# Nanobody substitutions against an anti-sigma factor antagonist

The site on this anti-sigma factor antagonist, from an Acidobacteriota bacterium, posed a mixed chemical problem. A strand offered backbone hydrogen bonds and nonpolar side chains, a helix combined polar groups with a leucine, and a loop carried a negative charge. A binder had to complement these surfaces at once.

The structures and binding effects described here were all computed rather than measured.

Target sequence: MARRHTRLTPKLRGNSVPLSLTACAVGSVTIIRCSGRIVTGAEADGLRRHVSTLLPDCRDIVLHLGSVAFIDSTGMGTLARLLTSARRCGGDVKLCNVTGEILKVLHITRLNTLFQIHESEEAAVSSFSQGMPGRRVARV

Starting nanobody: EVQLVESGGGLVQAGGSLGLSCSASGLVSSINYIGWYRQAPGKQREFVARIYDTGFPLYADTVKGRFTISRDNAKNTVYLQMNSLKPEDTAVYYCSSKTLSRREYWGQGTLVTVSS

Backbone model:
Amino acid sequence: MARRHTRLTPKLRGNSVPLSLTACAVGSVTIIRCSGRIVTGAEADGLRRHVSTLLPDCRDIVLHLGSVAFIDSTGMGTLARLLTSARRCGGDVKLCNVTGEILKVLHITRLNTLFQIHESEEAAVSSFSQGMPGRRVARV
Amino acid sequence: EVQLVESGGGLVQAGGSLGLSCSASGLVSSINYIGWYRQAPGKQREFVARIYDTGFPLYADTVKGRFTISRDNAKNTVYLQMNSLKPEDTAVYYCSSKTLSRREYWGQGTLVTVSS
Repeated sequence: MARRHTRLTPKLRGNSVPLSLTACAVGSVTIIRCSGRIVTGAEADGLRRHVSTLLPDCRDIVLHLGSVAFIDSTGMGTLARLLTSARRCGGDVKLCNVTGEILKVLHITRLNTLFQIHESEEAAVSSFSQGMPGRRVARV
Repeated sequence: EVQLVESGGGLVQAGGSLGLSCSASGLVSSINYIGWYRQAPGKQREFVARIYDTGFPLYADTVKGRFTISRDNAKNTVYLQMNSLKPEDTAVYYCSSKTLSRREYWGQGTLVTVSS
């Protein structure tokens, strides 16, 4: 936070940061926190590869998009591909902390109709277990 | 086809640190991931951490920020560095692997005891 107001050249710090991913398991749910840009190239390829590597063992997935600045058409296709892959394993991909700009892109592409979108990680994680006794819960 | 040998367990005081290692042998090229589970007396075995053949780690939420998993490909060895240990971390820790063909292999376990 404090460092953002001190930039002298806007291009050096902002939305050009490469995509980084971290993963944490909460029960049977895997939270993947995305930071940077989900765009054509190493970024979309990396997202696809790392999440696909987690399947089928980690099939209930939450993507935290709160630090994602931009998604292009390849990035959106990657999200759709991951959703399909998780559902083929009997799981799902849910989104959380989607910013207004990214939400607009999801609406334009109609991807918002395919994903459950939650305001927080906690809400997204809870949605996998709400009303559902234990047997379907994916193991990690 | 894959053998796993754990080492590094022992007794440590709360707040302390301990490193575990898991040495893999046999058909190591078939390994998708190597990781750790733990089982405390009277409890179910629970996931701790794993590292995939891509180098990508996954942690249980209960250990995130305190434990670090890493691998040395030259030695076919996976390490679990456990910091800020709590009495609740007391368990038998098992190294586990899963192959690309989905076969599971397990070590014999190593006891970690965290005293108050």

Numbering is sequential along each chain and follows no antibody scheme. In the starting model, the binder's CDR2 loop lay against the strand and helix, its CDR3 formed salt bridges with target D57, and its framework met the strand and target V140. Each mutant was made from, and compared with, the best design so far, called the working design.

## Y52F

As long as Y52F was included, the starting nanobody was predicted to bind far more weakly. Binder Y52 had rested against target T53 and L54, and the mutant could not be placed reliably on the target. Phenylalanine removed only a hydroxyl with no identified hydrogen bond to the target, so the contacts did not explain the loss.

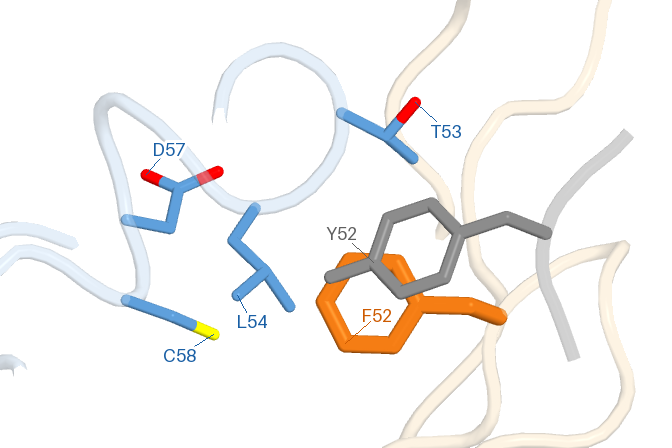
Y52F beside target T53, L54, D57 and C58, with the old side chain gray, the new one orange and target residues blue. Throughout, dashed lines are the polar contacts of just the one model drawn; some don't hold up in repeat predictions, and the text doesn't count them.

## F56N

F56N was likely a large setback for predicted binding. The ring of binder F56 had spanned target L21 and A23 on the strand and H50 and L54 on the helix. With asparagine, no dependable binding arrangement emerged. A short, polar amide was probably a poor cover for this largely nonpolar patch.

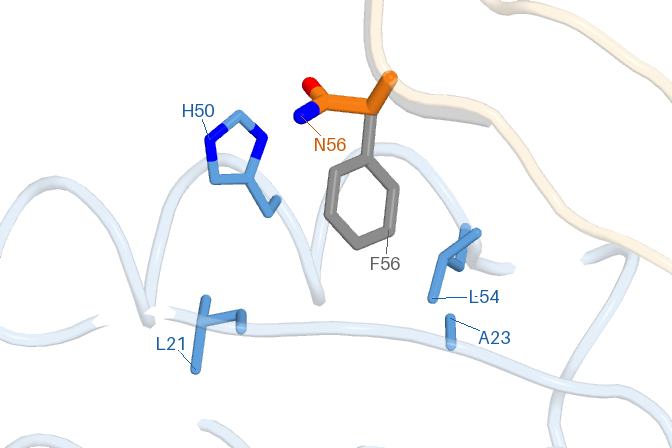
F56N overlaid on the earlier pose, with target L21, A23, H50 and L54.

## L58N + K98Y

The prediction for L58N + K98Y on the target was severe impairment. Binder L58 had lain along target A23, C24 and A25, while binder K98 paired with target D57. The mutant's position was uncertain. Losing nonpolar contact or losing the salt bridge could each have hurt, and their shares could not be separated.

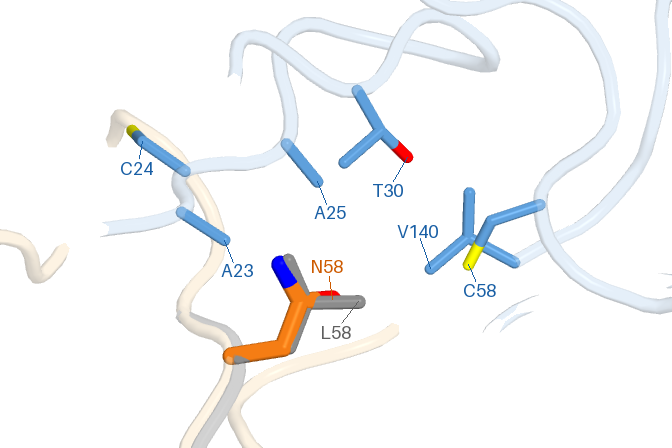
L58N overlaid on the earlier pose, with target A23, C24, A25, T30, C58 and V140.

## Y52H + K98Y

If Y52H + K98Y was made, binding was expected to be far poorer. Histidine put a smaller, more polar ring where binder Y52 had met target T53 and L54, and K98Y again removed a positive partner for target D57. The model gave no trustworthy new contacts, and neither substitution could be blamed alone.

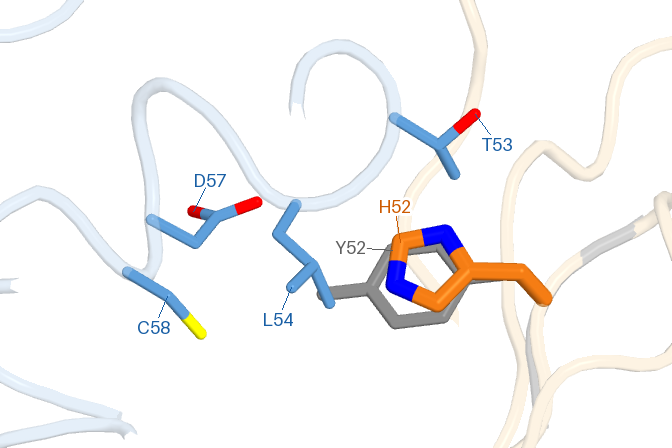
Y52H overlaid on the earlier pose, with target T53, L54, D57 and C58.

## R50V

With R50V included, the binder was predicted to fall far short of the working design. Binder R50 had leaned on target V140, the last residue of the chain shown, and the mutant found no convincing placement. Short, branched valine may have lacked the reach or the positive charge that suited this spot.

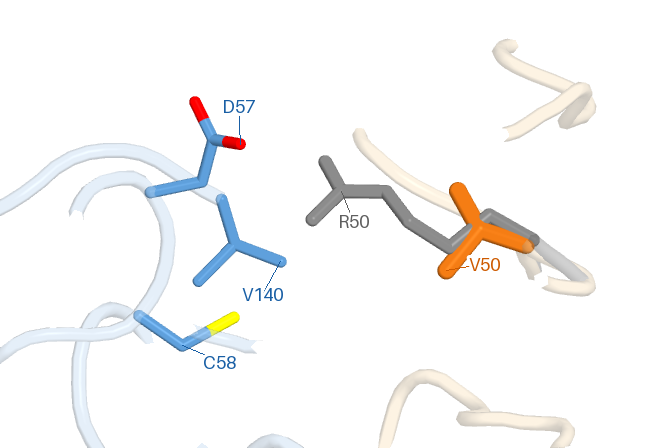
R50V overlaid on the earlier pose, with target D57, C58 and V140.

## L58Y + R102G

L58Y + R102G was computed to be a major setback. Binder L58 had contacted target A23, C24 and A25, and binder R102 had formed a salt bridge with target D57. The new contacts could not be determined. Tyrosine might have crowded the strand, while glycine removed a charge and might have loosened CDR3.

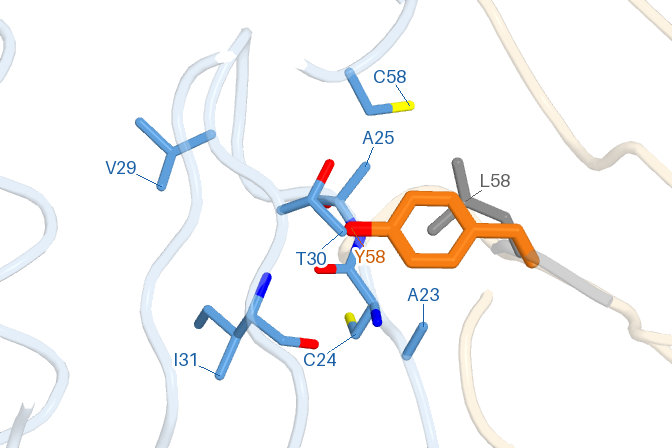
L58Y overlaid on the earlier pose, with target residues including A23, C24, A25 and T30.

## R50D

R50D on the target meant probable impairment, and the predicted loss was large. Binder R50 had reached target V140, but the aspartate mutant had no well-defined complex. Aspartate, like valine, was shorter than arginine and lacked its positive charge, which suggested that length, charge or both mattered. Repulsion from nearby target D57 may have added to the cost.

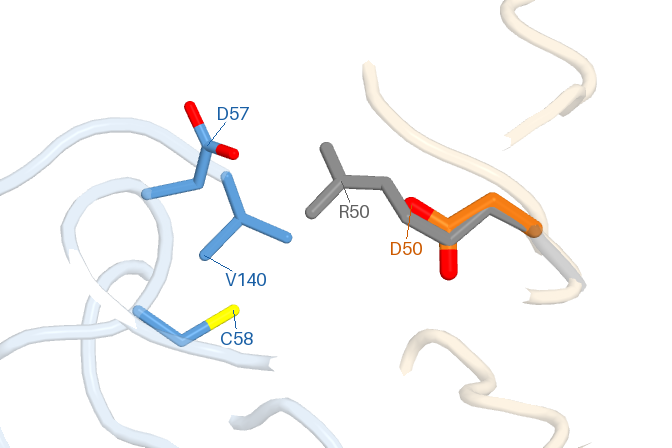
R50D overlaid on the earlier pose, with target D57, C58 and V140.

## P57M + L58W

When P57M + L58W was made, modelled binding was much poorer. Binder P57 had only grazed target A23, whereas binder L58 had covered target A23 through A25. No reliable geometry was obtained for the mutant. Tryptophan may have been too bulky for the strand surface, or removing proline may have changed the shape of CDR2.

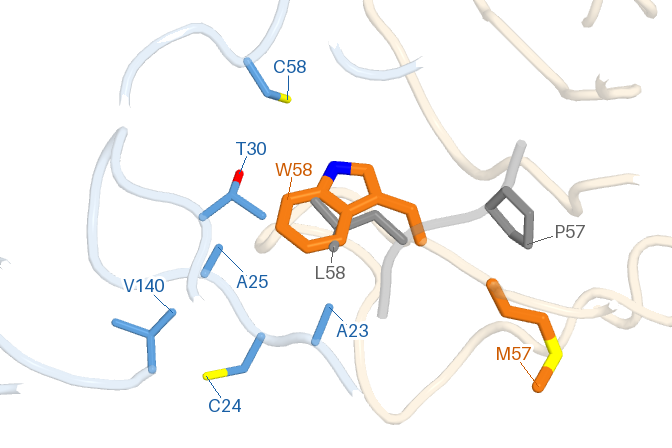
P57M and L58W with target A23, C24, A25, T30, C58 and V140.

## P57A

As long as it carried P57A, the binder was expected to underperform the working design. Alanine brushed target A23 as lightly as proline had, so the contacts offered no explanation. Proline restricts backbone rotation and may have helped position its binder neighbours, F56 and L58. The starting nanobody remained the working design.

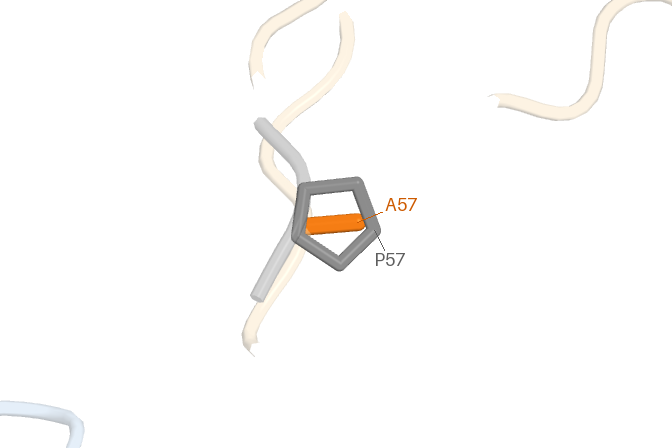
P57A, with no target residue close enough to be drawn.

## N32Q + Y59H

N32Q + Y59H was likely an improvement in predicted binding. Binder N32, in CDR1, had made no persistent target contact, whereas Q32 hydrogen-bonded to the backbone of target T53. Binder H59 kept the bond that Y59 had made with target A25, which joined backbone to backbone and used neither side chain.

Glutamine's extra methylene plausibly brought its amide within reach of the helix, although a contribution from histidine could not be excluded. Both substitutions entered the working design.

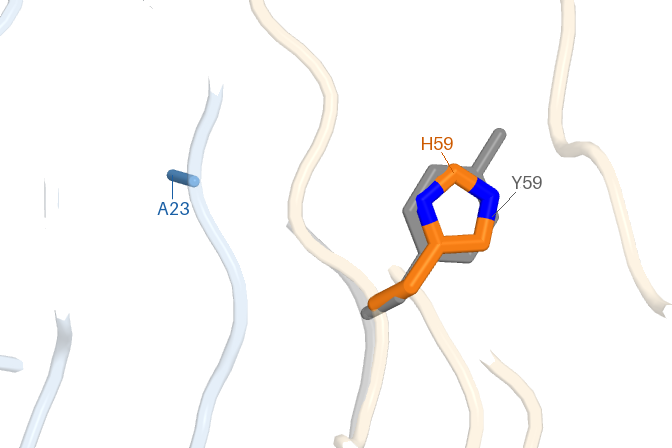
Y59H with target A23.

## T54Y + R102I

For T54Y + R102I on the target, the forecast was heavy impairment. Binder T54 had skimmed target R49, H50 and T53, while binder R102 lay against target P56 and paired with D57. The mutant's binding mode was unresolved. A large ring may not have fitted beside the helix, and isoleucine could not preserve the salt bridge. Neither substitution was kept.

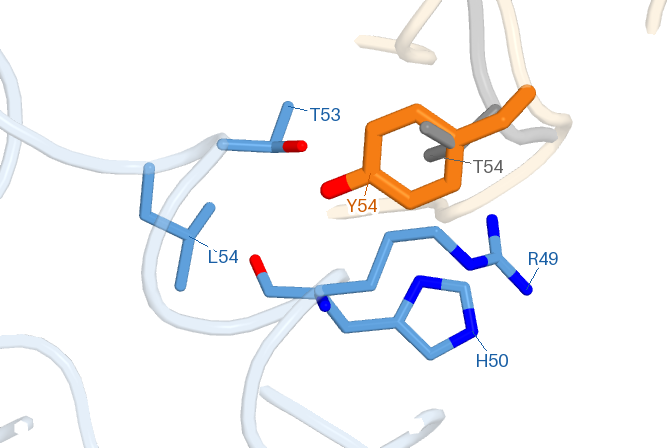
T54Y overlaid on the earlier pose, with target R49, H50, T53 and L54.

## F56K + R102F

If F56K + R102F was made, binding was predicted to be much weaker. Lysine introduced a charge where binder F56 had covered target L21, A23, H50 and L54. Phenylalanine removed one where binder R102 had met target P56 and D57. Either mismatch could have accounted for the lack of a credible complex, and the working design stayed unchanged.

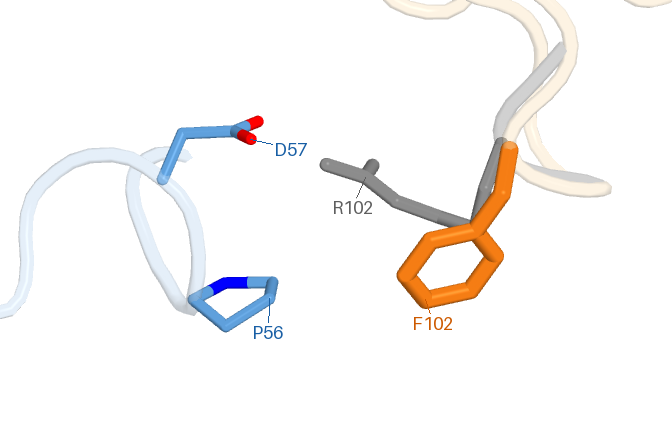
R102F overlaid on the earlier pose, with target P56 and D57.

## Q32S + H59Y

With Q32S + H59Y included, the binder was expected to trail the working design. Serine lost the hydrogen bond from binder Q32 to the backbone of target T53. The restored binder Y59 kept its backbone bond with target A25, but binder L58 lost contact with that alanine.

Serine, like the original asparagine, seemed too short to reach the helix. Because both positions had again changed together, their effects remained entangled. Q32 and H59 were retained.

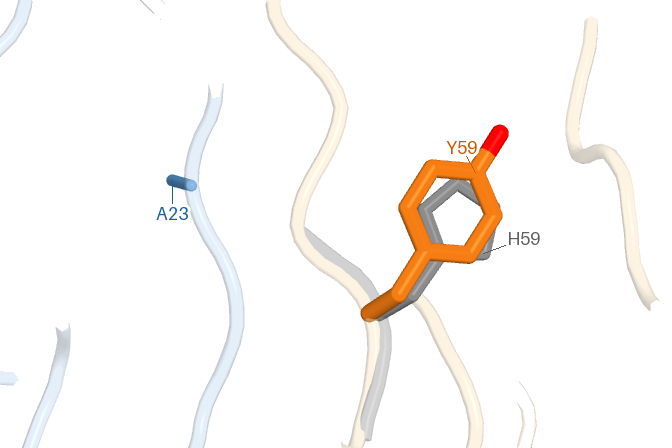
H59Y with target A23.

## S30D + Y52F

S30D + Y52F was a predicted improvement. Binder position 30, in CDR1, had no lasting target contact as either serine or aspartate, and binder F52 sat against target T53 and L54 as tyrosine had. Elsewhere, binder Y33 gained a hydrogen bond to target D57, binder T54 settled against target T53, and binder F56 lost contact with target L54.

Y52F alone had been very unfavorable in the starting nanobody. Its effect therefore appeared to depend on context, whether from D30, the earlier Q32 and H59, or their combination. Both new substitutions were carried forward.

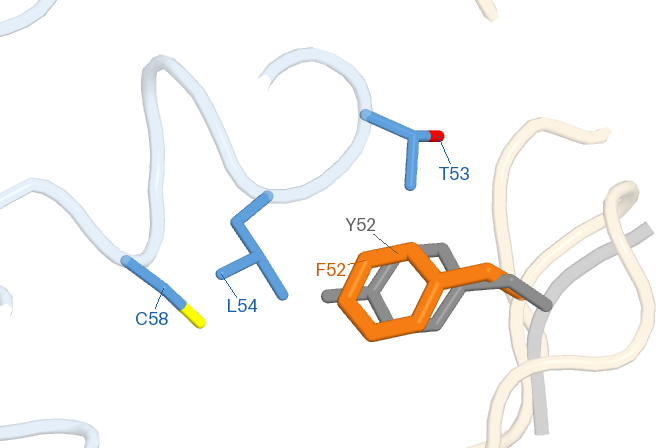
Y52F with target T53, L54 and C58.

## F56L

F56L on the target was modelled as a probable improvement. Binder F56 had touched target L21, A23 and H50, and leucine kept only the A23 and H50 contacts, so the gain was not evident from contacts alone. Unlike asparagine or lysine, leucine preserved the position's nonpolar character, and it may have fitted more easily than the ring between strand and helix. It joined the working design.

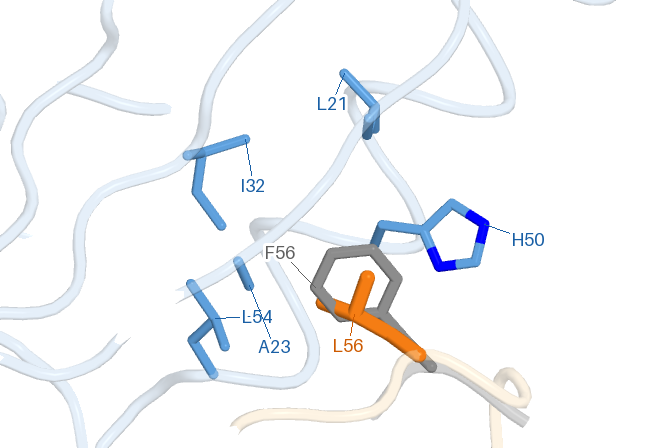
F56L with target L21, A23, I32, H50 and L54.

## The resulting design and the target's preferences

The best design combined S30D + N32Q + Y52F + F56L + Y59H. It was predicted to bind far better than the starting nanobody, and its interface was modelled with confidence.

Final sequence: EVQLVESGGGLVQAGGSLGLSCSASGLVSDIQYIGWYRQAPGKQREFVARIFDTGLPLHADTVKGRFTISRDNAKNTVYLQMNSLKPEDTAVYYCSSKTLSRREYWGQGTLVTVSS

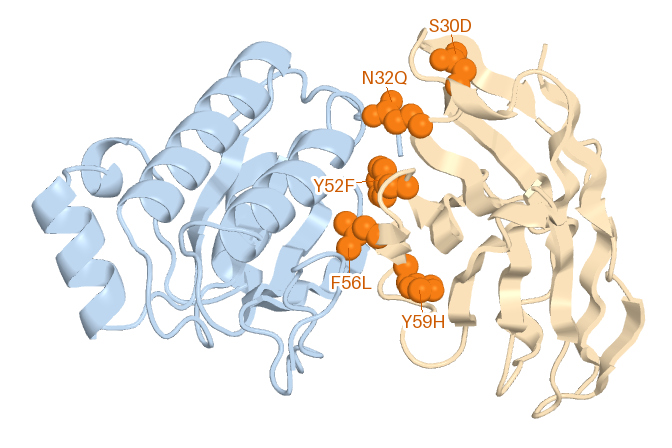
The whole final complex, with the target pale blue, the binder pale orange and side chains that differ from the start as orange spheres.

The predictions favored a nonpolar centre in CDR2. Binder F52 covered target T53 and L54, binder L56 met target A23 and H50, and binder L58 lay across target A23, C24, A25 and T30. Leucine was preferred over phenylalanine at binder position 56, and proline over alanine at 57.

Around that centre, the favored design supplied polar groups with enough reach. Binder Q32 hydrogen-bonded to the backbone of target T53 and L55, and binder Y37 and R50 to that of target V140. Binder D53 and T54 bonded to target T53 and H50, respectively, while the backbones of binder H59 and D61 paired with target A25. Target D57 received salt bridges from binder K98 and R102 and a hydrogen bond from binder Y33.

The predictions argued against a small polar residue at binder position 56 and against short replacements for R50 that lacked its charge. With less certainty, since these came only in paired substitutions, they also disfavored histidine at 52, a large ring at 54, lysine at 56, polar or bulky aromatic residues at 58, and removal of either positive charge facing target D57.